Student: A tryptophan sits at one end of a largely hydrophobic, helical site on the protein GrpE. What does that surface want from a minibinder?

The target is: MVSDETVNEELAEETSEDLPAEEVVAEQETIEETAEAEDEAVEETTEEPSLEEQLAQAQAEAADYKDRWMRSQAEFANARKRMEKQRADAYTNAKADIVLKLLPVLDDFERALANAPEAIREDSWYEGIELVERKMQMVLEGLSVSPVAAVGEPFDPNWHEAISQEPSDEHESGTVSRELQKGYKIGDRVIRPSLVVVSE

The starting binder is: SMDEEILKQLNEIVEEMKEEDGDIKEAKKMLRALKKMAAGNADLAQLIEILFEIAKMVKIMRFFKNGGGEEEDEEEEDDE

In silico complex, binder last:
């Protein structure tokens, strides 16, 4: 049975608040003659609160603890979310670092394939080498690693690193006209920007 | 954590494979052990798979450059 909290608020105790009018008040002052530091510490001006006052105080304390608890729960939830995000970010960064270190090997392999003499390309052994490259691309895709879009895109320093500019009839000014080195990303994070030439 | 330790070891294997005279057979042996440790983590398993493909690429490039100094590794792949 959920308690009836509304009763608390009606405490009208005045009891439920704050004191405003009550800056209370201790009624004591009217009773006291005052100038006396009398042993009022001794005087039992009745200090014992009525049951109604005790209830109001307990209800106020309970409300305060509830507010503190709720605030603490929110702070804990927010801290947990930050820690989970930090851990996920650290993991993603470590994956990206490993991939980044491997990209030069992939670049060299692709370059070797592109420059292979015609005689080698006719050998069935060369077909096996191409399968290795294709499988590498499939594995990268499985990690959500994909090339940065470059040729034909507007130049964007978040994704591209321009080495030079050139005139181009095929691309508007400020557009990537050539890609000299593939860039890669994982999700929305750039592992390595594309190295590009921008159209004038 | 275990995943962080695995990532650290993968980094060391990457550096070994990038060296011109790096020990590819030892690197593949370590990758197989890490693959067992990473069985419950799909991302780590795919990173390990990438490193296996890189090992193949390095072996091919060394064979191409040196005329066949390295031994074939087919046996090590079916040990497990």

Tutor: Variants can tell us, each built on the best design so far and compared with it. All the structures and outcomes are computed, and none has been measured.

Student: The binder change Val14→Glu would impair predicted recognition of GrpE. True?

Tutor: True, and severely. Val14, in the binder's first helix, rests against the target's Lys101 and Leu102. Glutamate might seem a good partner for that lysine, but the variant has no reliable pose. Putting a charge beside the leucine probably costs too much.

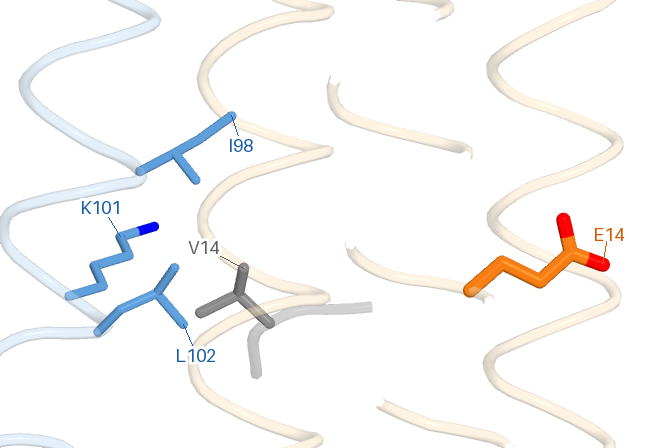
Val14→Glu is overlaid on the earlier pose, with the old side chain gray, the new one orange, and target Ile98, Lys101 and Leu102 blue. Throughout, dashed lines are the polar contacts of just the one model drawn; the description keeps to bonds found in a majority of the models.

Student: Is Asp43→Ile expected to be favourable for binding?

Tutor: No, unfavourable. Asp43, in the binder's third helix, lies against target Tyr91 and forms a salt bridge with target Lys95. Isoleucine cannot pair with that charge, which may be the reason, though the variant's placement is uncertain.

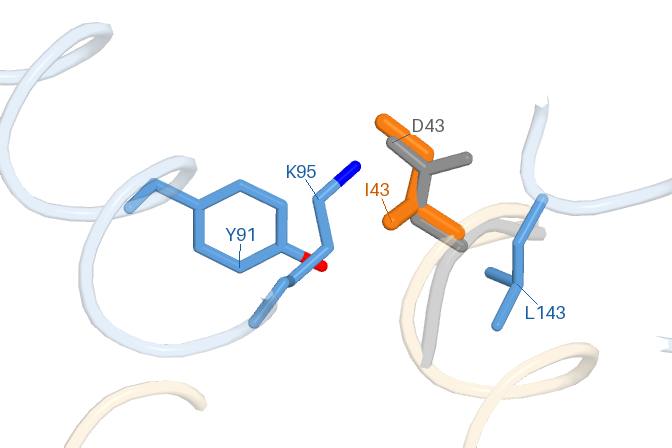
Asp43→Ile is overlaid on the earlier pose near target Tyr91, Lys95 and Leu143.

Student: Would Glu15→Pro with Leu44→Tyr bind less well than the start?

Tutor: Yes, far less well in the prediction. Binder Glu15 pairs with target Lys101, and binder Leu44 touches target Tyr91. Proline removes the charge and may distort the first helix, while tyrosine may crowd its neighbours. No dependable pose emerges, and the two effects can't be separated.

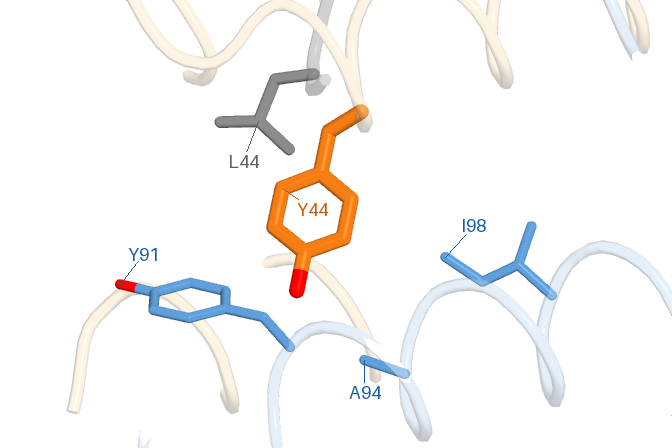
Leu44→Tyr is shown with target Tyr91, Ala94 and Ile98.

Student: Would Phe64→Met make binding weaker or stronger?

Tutor: Much stronger, as modelled, so this becomes the best design so far. Phe64, late in the binder's third helix, meets target Ile120 and Trp125. Methionine keeps the tryptophan contact and trades Ile120 for target Ala112. Its flexible chain plausibly settles there more easily than a rigid ring.

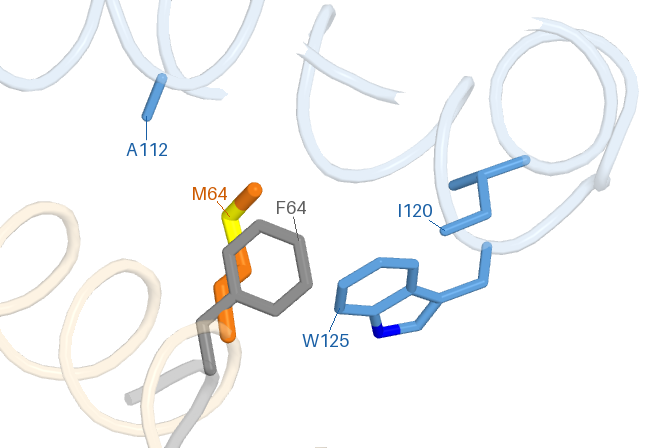
Phe64→Met is shown with target Ala112, Ile120 and Trp125.

Student: With Met64 kept, is Ile50→Leu worse at binding?

Tutor: No, it's predicted to be better, and it carries forward. Binder Ile50 sits among the target's Met136, Val139, Leu140 and Leu143. Leucine gives up Leu140 in this model but reaches target Leu102. Moving the branch away from the backbone may suit both this hydrophobic patch and the binder's helix.

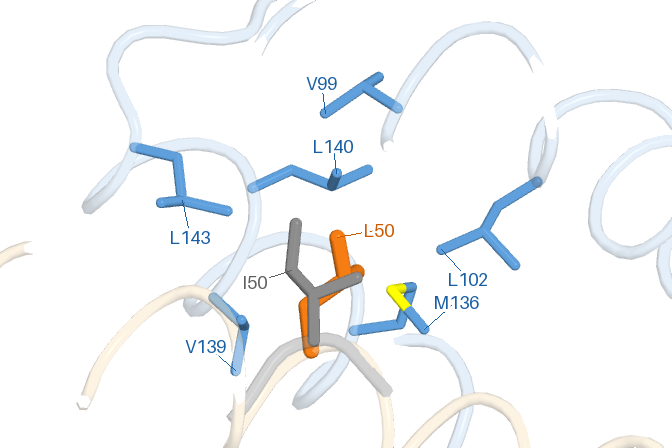
Ile50→Leu appears among target Val99, Leu102, Met136, Val139, Leu140 and Leu143.

Student: Glu53→Asp would impair modelled recognition. True?

Tutor: True, so glutamate stays. Both versions of this third-helix residue touch target Lys135 and Met136 and form a salt bridge with the lysine, so the contacts don't explain the loss. Aspartate's poorer tendency to form helices is one possibility.

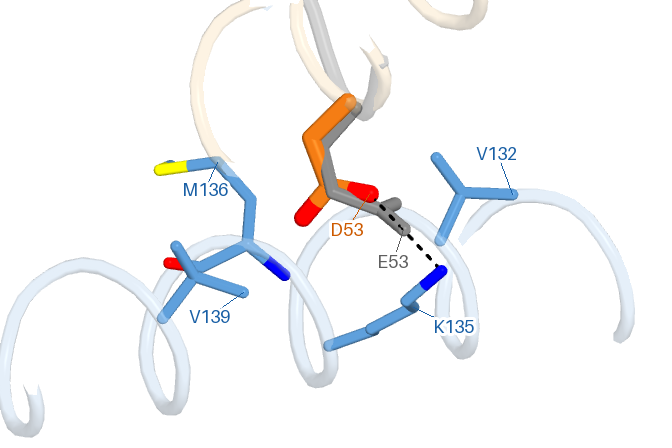
Glu53→Asp is shown with target Val132, Lys135, Met136 and Val139.

Student: Could you say whether Glu53→Leu is favourable?

Tutor: It's predicted to be neutral, and isn't kept. Leucine loses the salt bridge but still lies along target Lys135 and Met136, and adds target Val139. Extra hydrophobic contact may offset the lost pairing, or the pairing may be worth little.

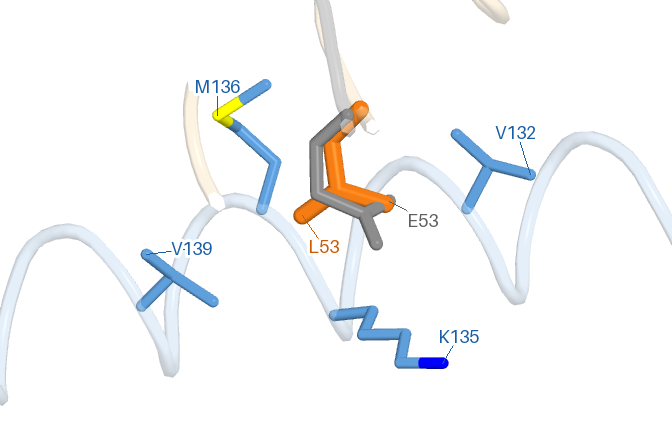
Glu53→Leu appears beside target Val132, Lys135, Met136 and Val139.

Student: Would Met57→Val with Phe63→Ile bind less well than the best design so far?

Tutor: No, about as well by the computation, and neither is adopted. In the third helix, binder Met57 reaches target Leu106, Phe109, Val132 and Met136, while the shorter valine retains only Phe109 and Met136. Binder Phe63 leans on target Trp125, which isoleucine only grazes. The thinner packing doesn't explain the unchanged result.

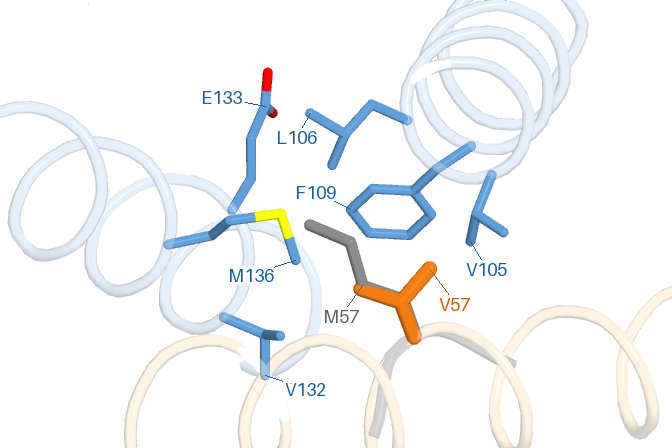
Met57→Val is shown with target residues including Leu106, Phe109, Val132 and Met136.

Student: Would Leu7→Val with Ile54→Phe give weaker or stronger binding?

Tutor: Stronger is the prediction, and both carry forward. In the first helix, binder Val7 keeps target Ala94 but lets go of target Tyr91, which now hydrogen-bonds to binder Asp3. In the third, binder Phe54 meets target Leu102, Val105 and Met136 as isoleucine does, while losing target Leu106. The ring may fill that space better, or valine may make room for the hydrogen bond. This round can't assign the credit.

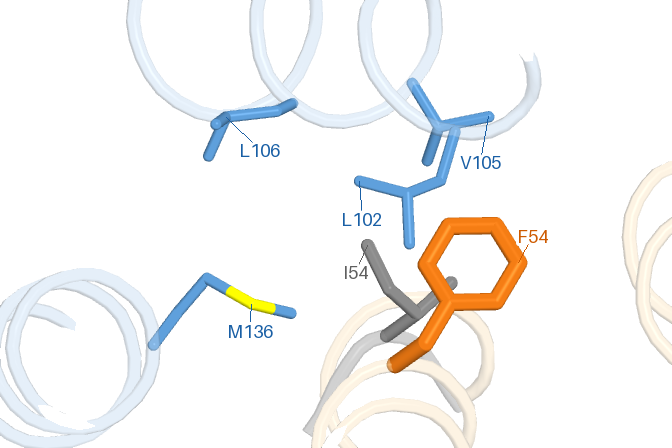
Ile54→Phe appears with target Leu102, Val105, Leu106 and Met136.

Student: Is Asp3→Phe with Phe54→Leu worse at binding?

Tutor: No, the predictions are comparable, so the binder keeps Asp3 and Phe54. Phenylalanine at position 3 exchanges a salt bridge to target Arg87 and the hydrogen bond to target Tyr91 for packing against that tyrosine and neighbouring Ala90. Binder Leu54 holds target Leu102 and Val105 but loses Met136. Each change may be harmless, or they may cancel.

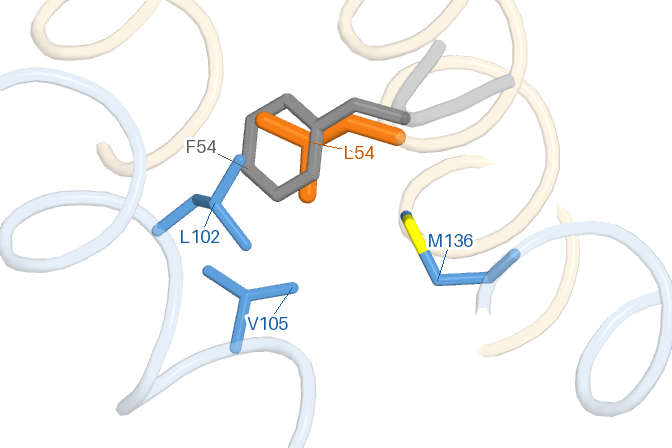
Phe54→Leu is shown with target Leu102, Val105 and Met136.

Student: Leu51→Phe would impair recognition. Is that true?

Tutor: It is, and the predicted loss is large. Leu51, in the binder's third helix, only brushes target Ile98 and Leu102. Phenylalanine instead meets target Val132 and Met136 as the whole binder shifts. Binder Val7 leaves target Ala94, and binder Asn41 and Asp43 lose contacts with target Tyr91. Presumably the ring doesn't fit the earlier arrangement.

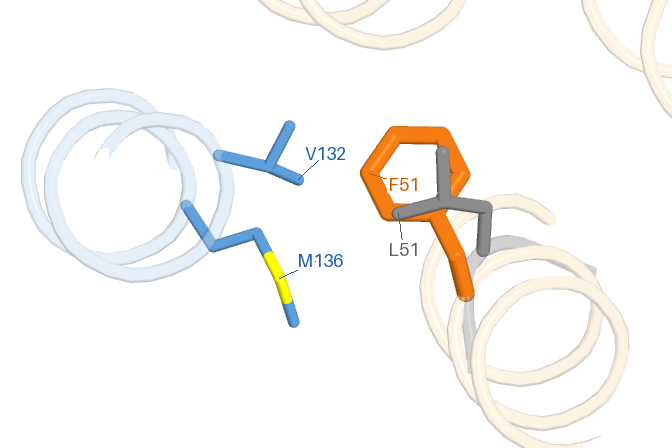
Leu51→Phe appears near target Val132 and Met136, with the old binder overlaid on the new pose.

Student: Is Asn11→Val a favourable change?

Tutor: Neither favourable nor harmful in the models, so asparagine remains. Binder Asn11, in the first helix, touches target Ile98 and hydrogen-bonds to target Lys101. Valine rests against both, suggesting that contact with lysine's hydrocarbon stem can stand in for the hydrogen bond.

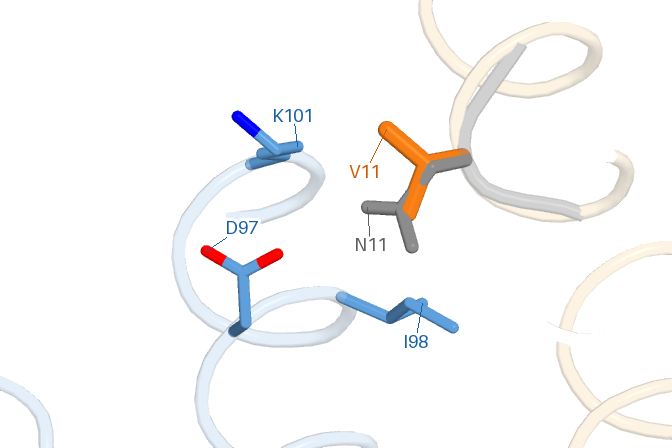
Asn11→Val is shown with target Asp97, Ile98 and Lys101.

Student: Would the Glu53→Gln variant bind less well?

Tutor: No, it's expected to bind about as well, and isn't kept. In the best design so far, binder Glu53 simply lies against target Lys135. Glutamine does too, and adds target Met136. Together with the leucine result, this suggests the position doesn't need a negative charge.

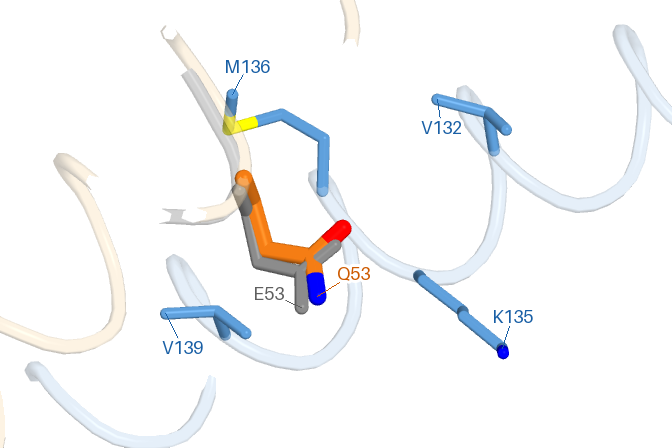
Glu53→Gln appears with target Val132, Lys135, Met136 and Val139.

Student: Would Leu47→Ala weaken binding or strengthen it?

Tutor: Probably neither; the predictions are roughly equal, and leucine stays. Binder Leu47, in the third helix, contacts target Lys95 and Ile98, whereas alanine scarcely reaches Ile98. That packing may contribute little, or alanine's strong preference for helices may compensate.

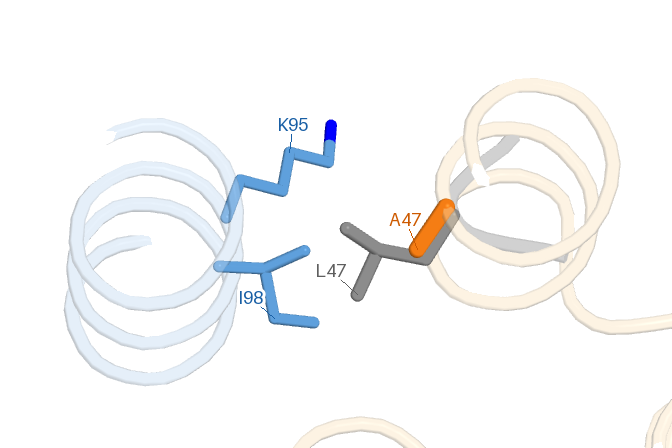
Leu47→Ala is shown with target Lys95 and Ile98.

Student: Is Asn41→Val with Asp43→Tyr worse at binding?

Tutor: Yes, far worse as computed. Asn41, in a binder loop, hydrogen-bonds to target Tyr91, and binder Asp43 pairs with target Lys95. Valine's side chain can't make that bond, tyrosine lacks the charge, and the variant can't be placed with confidence. Losing these polar links is a plausible cause, consistent with Asp43→Ile, though neither change can be blamed alone.

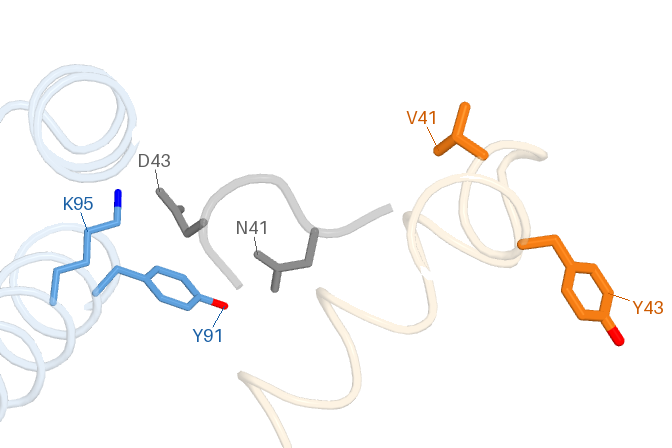
Asp43→Tyr and Asn41→Val are overlaid on the earlier pose beside target Tyr91 and Lys95.

Student: Which design comes out best overall?

Tutor: The one carrying Leu7→Val, Ile50→Leu, Ile54→Phe and Phe64→Met. It is predicted to bind far better than the start, with a confidently modelled interface.

Its sequence is: SMDEEIVKQLNEIVEEMKEEDGDIKEAKKMLRALKKMAAGNADLAQLIELLFEFAKMVKIMRFMKNGGGEEEDEEEEDDE

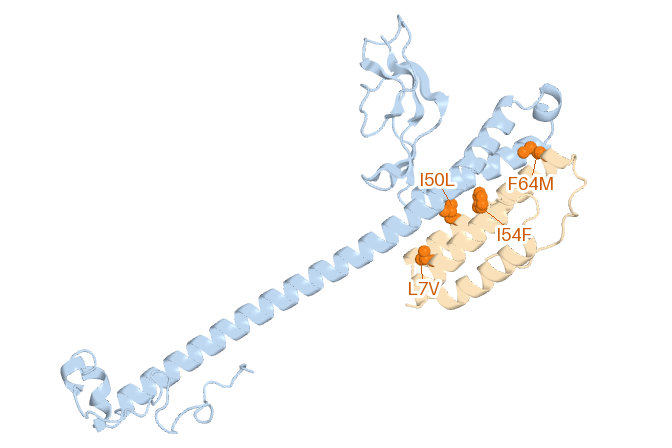
The whole final complex shows the target in pale blue and the binder in pale orange, with side chains that differ from the start as orange spheres.

Student: So what does this target want from a binder?

Tutor: The predictions favour a hydrophobic stripe along the binder's third helix. The clearest preferences are flexible methionine at 64, against target Trp125, and leucine at 50, among target Leu102, Met136, Val139, Leu140 and Leu143. Phenylalanine at 54 does well alongside valine at 7. Binder Met57, Ile60 and Met61 cover target Phe109, although the last two are never varied.

They also favour polar partners for the target's Tyr91 and Lys95, supplied by binder Asn41 and Asp43, and a small nonpolar residue at binder position 14. Binder positions 11 and 47 look more tolerant, and 53 accepts glutamate, glutamine or leucine.

In the binder, the predictions argue against glutamate at 14, aspartate at 53, replacing Asp43 with an uncharged bulky residue, and combining proline at 15 with tyrosine at 44. They also disfavour phenylalanine at 51, where enlarging a residue that hardly meets the target moves the whole binder.